# Designing a minibinder against a halobacterial output domain

The target was the halobacterial output domain-containing protein from Halorientalis.

Target sequence: MEAHAPAKPVERISTRVIESIADARGVDPTELDVPLYWEIDLEALDKLCASDSDDLAVTFTYDGTTVTVQSDGHVDVGGSAEA

Starting minibinder: SLSKKEAKKLIEELATRHLKNFGEEYILKYKQLTASELTKIVFEELKDEKLSKKRVGEVVWKLVKKVVKALKNQ

Every structure and binding outcome described here came from computation, and none was measured.

## Helix 3 and its neighbors

The first variant had asparagine in place of Tyr30, in the loop before the binder's helix 3, and it ranked better than the starting design. Neither side chain kept a steady contact with the target. Elsewhere, the binder's Lys65 gained a salt bridge with target Asp33, so any benefit may have been indirect. With Asn30, this variant became the reference, the best design so far and the basis for further edits.

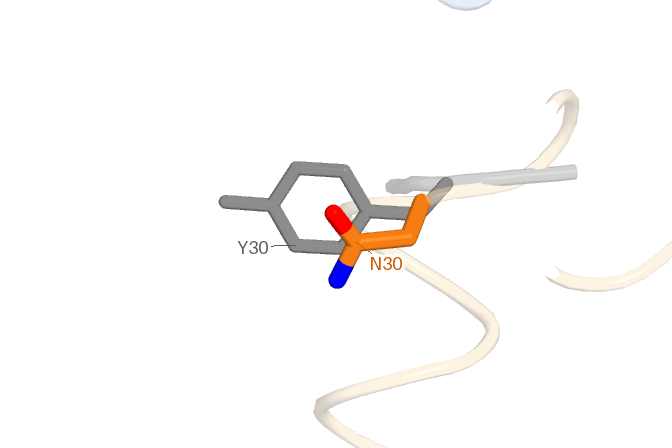
Asparagine in place of binder Tyr30, with the old side chain gray and the new one orange; target residues, blue in these close-ups, are too distant to appear here. Only one of the repeated predictions is pictured each time, with dashes for its possible hydrogen bonds; only those that persist from model to model count as bonds in the text.

With glutamate in place of Leu33 in helix 3 and lysine in place of Glu58 in helix 4, computed binding went down sharply. The leucine had rested against target Ile18, and Glu58 against target Trp38. The variant had no reliable docked arrangement, and the loss could not be assigned to either edit. The reference was kept.

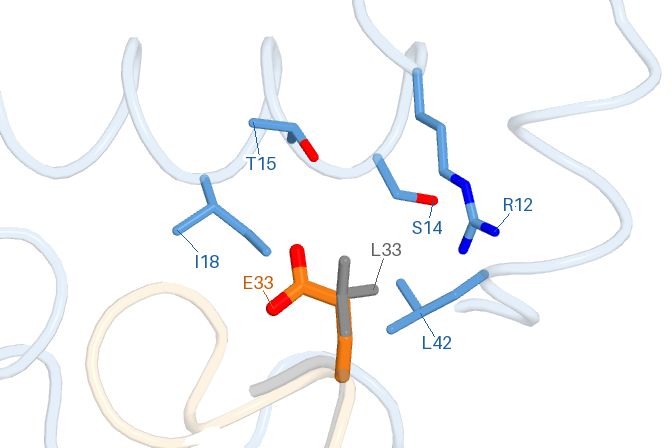
Glutamate in place of binder Leu33, overlaid on the earlier pose near target Arg12, Ile18 and Leu42.

Tyrosine in place of Trp61, in helix 4, had a strongly negative predicted effect. The broad indole ring had covered target Asp33, Val34, Pro35 and Tyr37. With the smaller ring, the binder could not be placed confidently, which suggested that the reference's pose depended on that coverage.

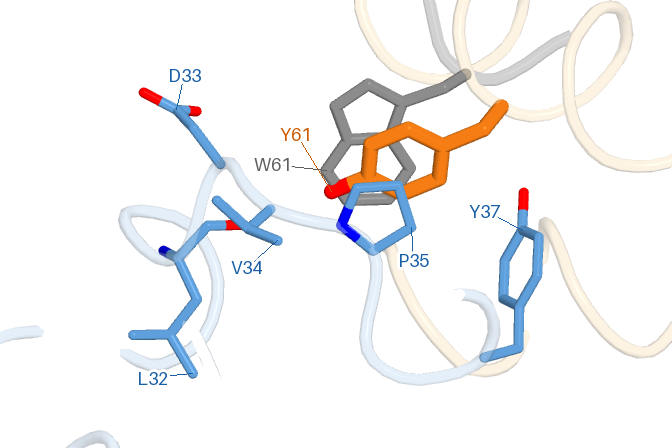
Tyrosine in place of binder Trp61, beside target Asp33, Val34, Pro35 and Tyr37.

A variant with glutamate in place of Gln32, in helix 3, ranked far worse. The glutamine had nestled against target Ile18, Pro35 and Leu36 while hydrogen bonding to the backbone of Val34 and Leu36. Glutamate has nearly the same shape, but its charged form cannot donate a hydrogen bond. That may have mattered in these surroundings, although no dependable pose emerged to show it.

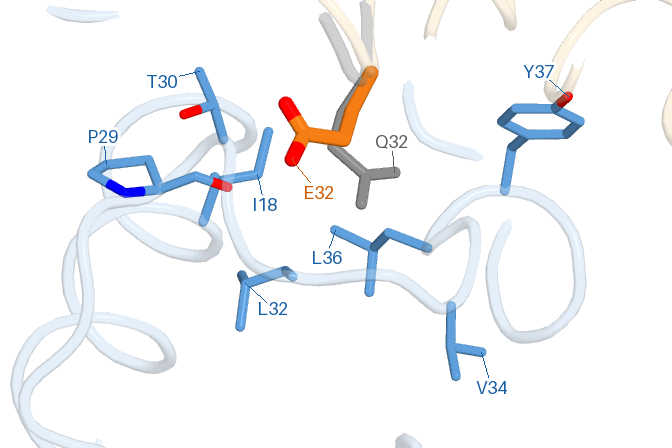
Glutamate in place of binder Gln32, overlaid on the earlier pose near target Ile18, Val34 and Leu36.

Isoleucine in place of Ala35 was expected to reduce affinity. The alanine's methyl group had lain against target Tyr37 from helix 3. The variant's docking was uncertain, perhaps because a branched side chain needed more room than the aromatic ring allowed. Alanine stayed.

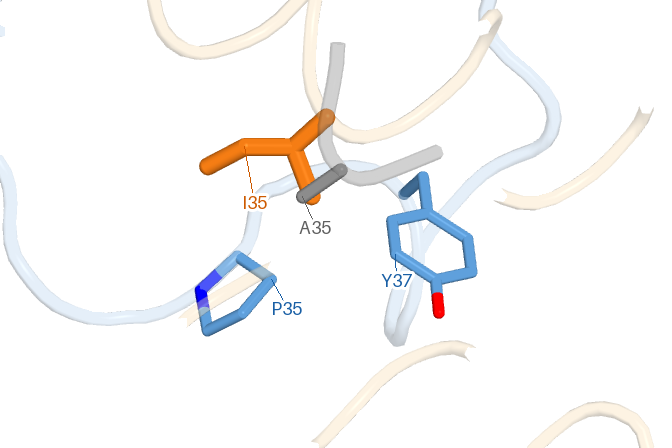
Isoleucine in place of binder Ala35, next to target Pro35 and Tyr37.

Computed binding fell steeply with alanine in place of Gln32. A methyl group could neither form the glutamine's hydrogen bonds to the target backbone nor fill as much space beside Ile18 and Leu36. The lack of a credible pose was consistent with position 32 serving as an anchor.

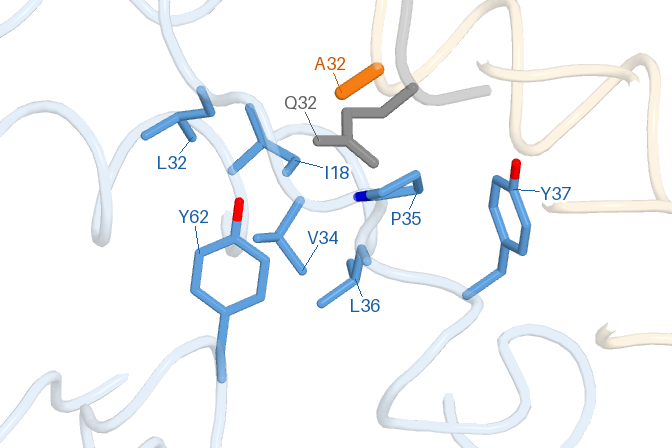
Alanine in place of binder Gln32, among target Ile18, Val34, Pro35 and Leu36.

The next variant combined glutamate in place of Gln32 with lysine in place of Glu58, and it ranked far worse than the reference. It altered the binder's contacts at both target Leu36 and Trp38, and did not dock convincingly. Glu32 alone had already caused a large loss, so the result showed only that Lys58 did not compensate.

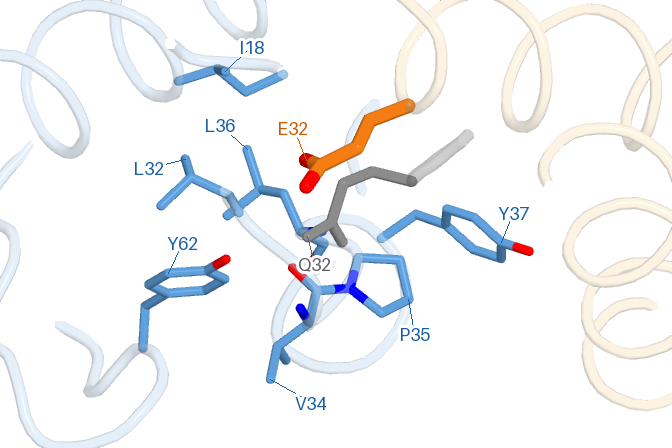
Glutamate in place of binder Gln32 in the variant also carrying Lys58, near target Ile18, Pro35 and Leu36.

## The outer surface and the center of the interface

Glutamate in place of Lys20, in helix 1, left computed binding about the same. Neither residue made a lasting contact with the target, which probably explained why a charge reversal mattered so little. The reference retained lysine.

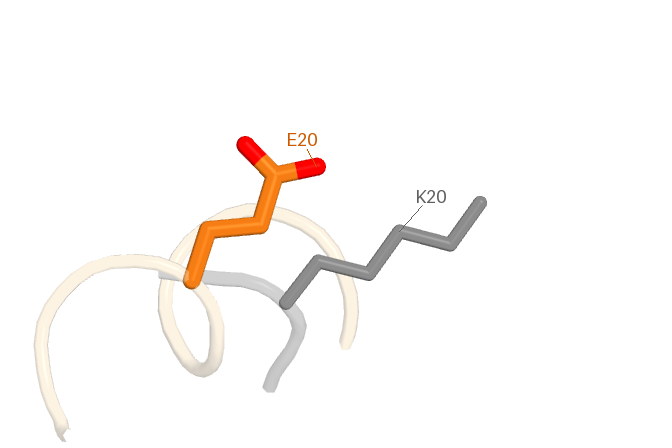
Glutamate in place of binder Lys20, with no target residue near enough to be drawn.

For tryptophan in place of Gln32 together with threonine in place of Leu33, the predicted effect was strongly negative. Both original residues had touched target Ile18, and the glutamine had also bonded to the target backbone. A bulky indole might have crowded the site, or the shorter threonine might have lost packing. With two edits and no trustworthy pose, these explanations could not be separated.

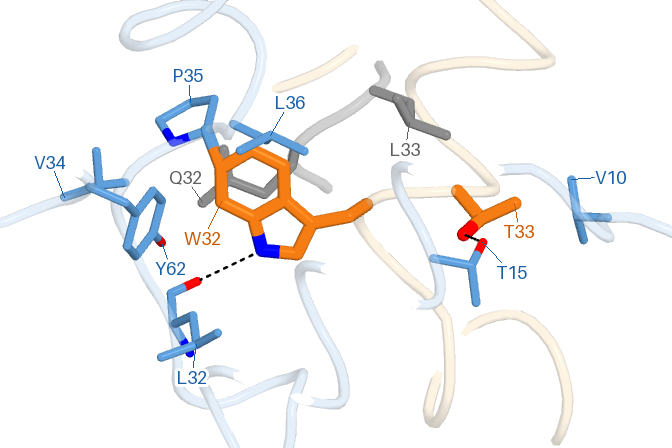
Tryptophan and threonine in place of binder Gln32 and Leu33, with target Thr15, Val34, Pro35 and Leu36.

Glutamate in place of both Gln32 and Ser36 was expected to reduce affinity greatly. The small serine had sat against target Tyr37, one helical turn beyond the glutamine. Adding two negative charges opposite an acidic target could have been costly, but the binder's position was unresolved, and Ser36 was never edited alone.

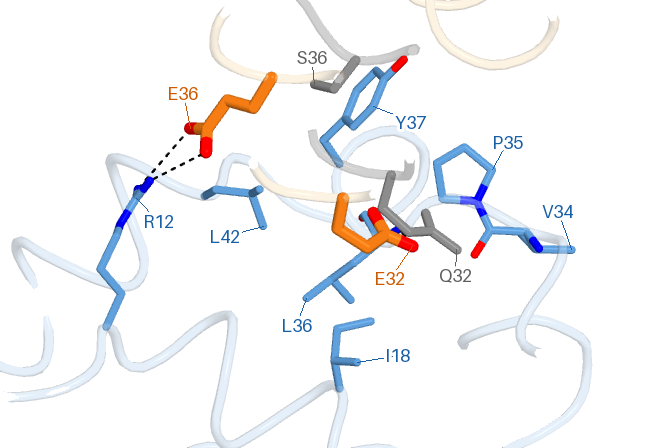
Glutamates in place of binder Gln32 and Ser36, near target Ile18, Leu36, Tyr37 and Leu42.

With glutamate in place of Gln32 and tyrosine in place of Trp61, computed binding went up sharply. The binder shifted on the target. Glu32 still lay against target Ile18 and Leu36 and kept a hydrogen bond to the Leu36 backbone, while giving up Val34 and Pro35. Tyr61 covered target Val34, Pro35 and Tyr37 but no longer Asp33.

The shift also brought the binder's Asn30 and the backbone of its Lys29 into hydrogen bonds with target Thr15. Binder Lys31 exchanged its bond to the target backbone at Thr30 for one at Pro29. Binder Leu33 left target Ile18, and binder Lys72 lost a hydrogen bond to target Thr30.

Each edit alone had ranked far worse, so the gain belonged to the pair. Together they apparently allowed a fit that neither supported separately. This variant became the reference.

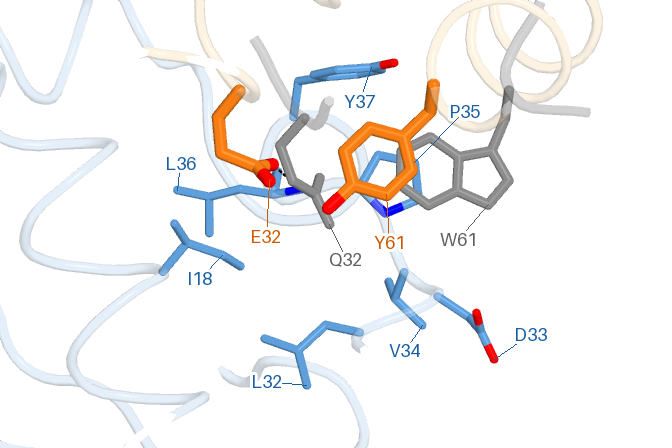
Glutamate and tyrosine in place of binder Gln32 and Trp61, against target Ile18, Val34, Pro35, Leu36 and Tyr37.

Histidine in place of Gly57, in helix 4, ranked far worse. The backbone hydrogen bond to target Tyr37 survived, and the new ring touched both Tyr37 and Trp38. The binder's Tyr26 also reached target Pro9, and its Asn30 bonded to the backbone of target Val10. These added contacts did not explain the loss, though a side chain may have strained the close approach that glycine permitted.

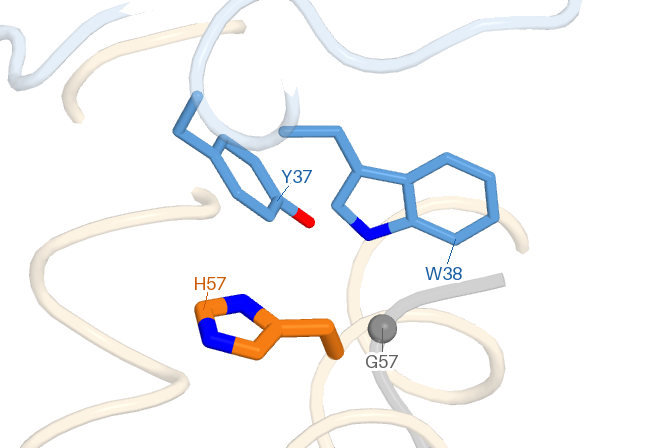
Histidine in place of binder Gly57, beside target Tyr37 and Trp38.

Arginine in place of Glu32 had a large negative predicted effect and left the binding arrangement in doubt. Glutamate had fitted against target Ile18 and Leu36, presumably accepting its hydrogen bond from the Leu36 backbone NH. Arginine is longer and its side chain donates hydrogen bonds, so it was probably a poor match. Glu32 was retained.

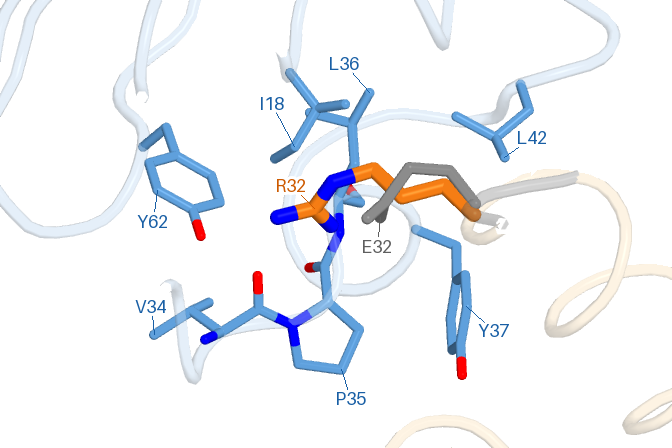
Arginine in place of binder Glu32, overlaid on the earlier pose near target Ile18, Leu36 and Tyr37.

## The rim of the interface

Computed binding went down with tyrosine in place of Asn30 and phenylalanine in place of Lys31. Tyr30 leaned on target Arg12 and bonded to the Val10 backbone, but the binder's hydrogen bonds from positions 29 and 30 to target Thr15 disappeared. Phe31 preserved the packing against target Pro29 and Thr30 without lysine's hydrogen bond to the Pro29 backbone. New bonds from binder Tyr61 and Lys65 to the target backbone, at Leu32 and Thr30 respectively, apparently did not offset these losses. Neither edit was carried forward.

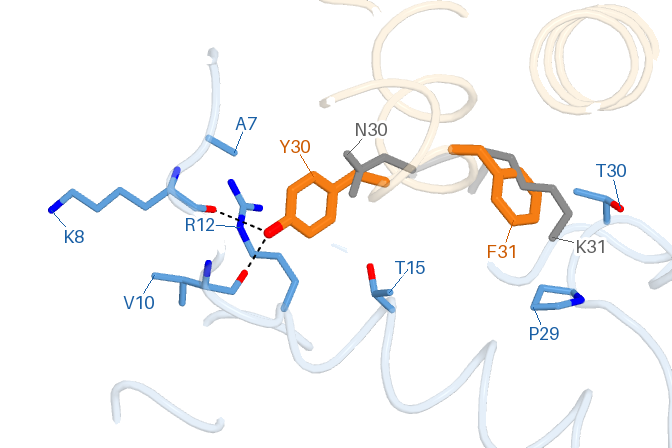
Tyrosine and phenylalanine in place of binder Asn30 and Lys31, near target Val10, Arg12, Thr15, Pro29 and Thr30.

Glutamine in place of Lys65, in helix 4, was expected to enhance affinity. The lysine had touched target Thr30, bonded to the Leu32 backbone and formed a salt bridge with Asp33. Glutamine gave up the salt bridge but kept the other contacts and added a hydrogen bond to the Thr30 backbone. Elsewhere, binder Glu25 met target Pro9, and binder Asn30 bonded to the backbone of target Val10. A neutral amide seemed to suit this stretch of exposed backbone, and the variant became the reference.

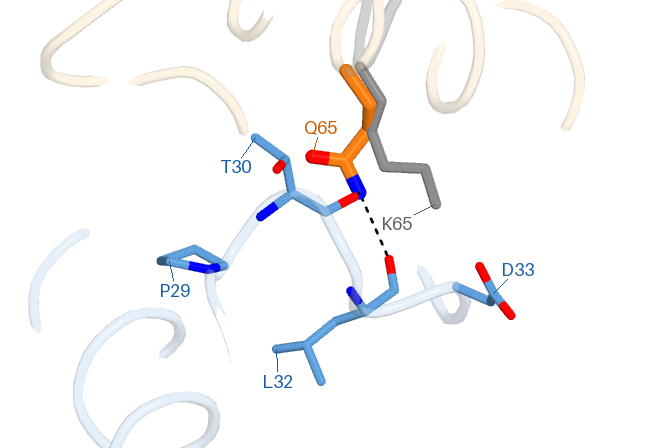
Glutamine in place of binder Lys65, alongside target Thr30, Leu32 and Asp33.

The predicted effect of alanine in place of Leu33 was roughly neutral. By this stage the leucine lay against target Arg12 and Leu42, and alanine kept only the first contact. The binder's Tyr26, Asn30 and Glu37 engaged Arg12 through a hydrogen bond, packing and a salt bridge, respectively, which may have balanced the loss. The reference was unchanged.

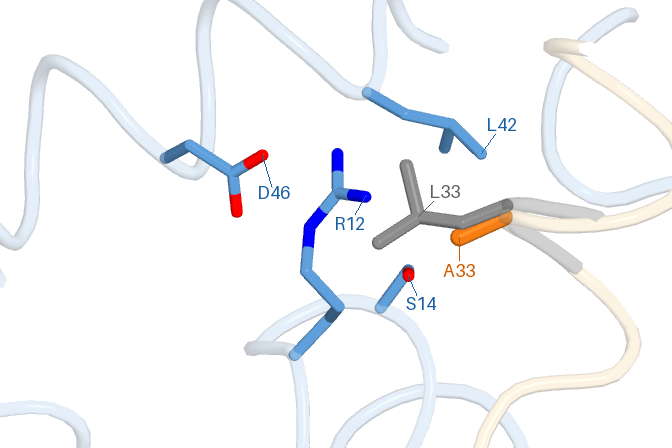
Alanine in place of binder Leu33, near target Arg12 and Leu42.

A variant with methionine in place of Leu33 and tryptophan in place of Lys54, in helix 4, ranked worse. Methionine touched target Arg12 and Leu42 as leucine had, and tryptophan took over lysine's contact with target Trp38. The unchanged partners offered no explanation, and neither edit could be singled out.

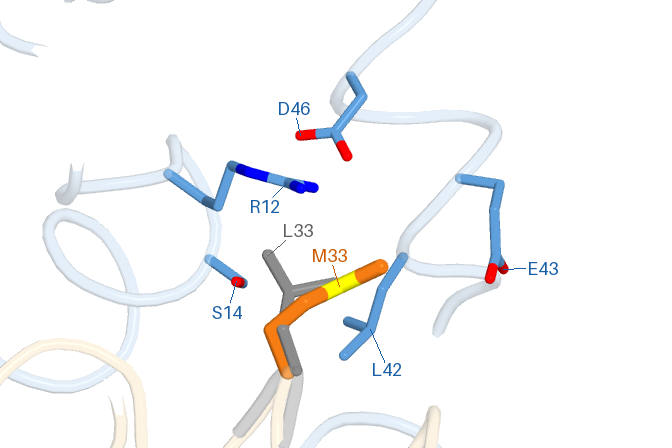
Methionine in place of binder Leu33 in the variant also carrying Trp54, near target Arg12, Leu42 and Glu43.

## The interface as a whole

The best design was the reference carrying Asn30, Glu32, Tyr61 and Gln65. It ranked far better than the starting design, and its interface was predicted with confidence.

Final minibinder: SLSKKEAKKLIEELATRHLKNFGEEYILKNKELTASELTKIVFEELKDEKLSKKRVGEVVYKLVQKVVKALKNQ

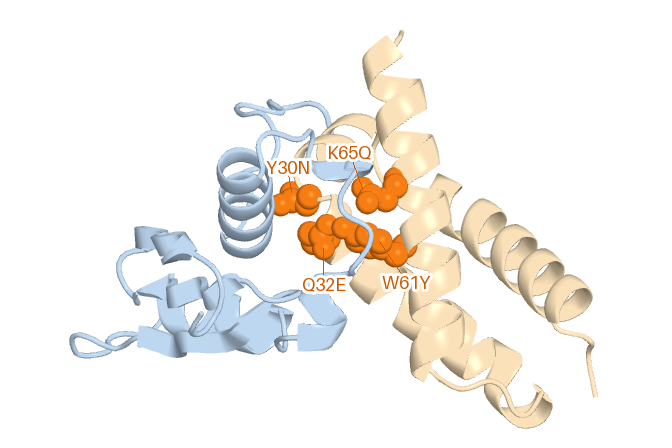
The final complex, with the target pale blue, the binder pale orange and the side chains that differ from the start as orange spheres.

At the center, the predictions favored a medium-length polar side chain at binder position 32, packed against target Ile18 and Leu36 and bonded to the Leu36 backbone. It needed a matching aromatic residue at position 61, over target Val34, Pro35 and Tyr37. Glutamine went with tryptophan, and glutamate with tyrosine ranked much better. Target Tyr37 was best approached by small residues, with alanine at binder position 35 and glycine at 57.

At the rim, the predictions favored amides that could reach the target backbone: binder Asn30 beside target Val10, Arg12 and Thr15, and binder Gln65 beside target Thr30 and Leu32. Binder Lys40 and Lys72 formed salt bridges with target Glu43 and Asp28, though neither was tested by an edit. Binder position 33 tolerated leucine or alanine in the shifted pose. The predictions argued against added bulk beside target Tyr37, alanine or arginine at binder position 32, aromatic residues at 30 and 31 together, and changing only one member of the pair at 32 and 61.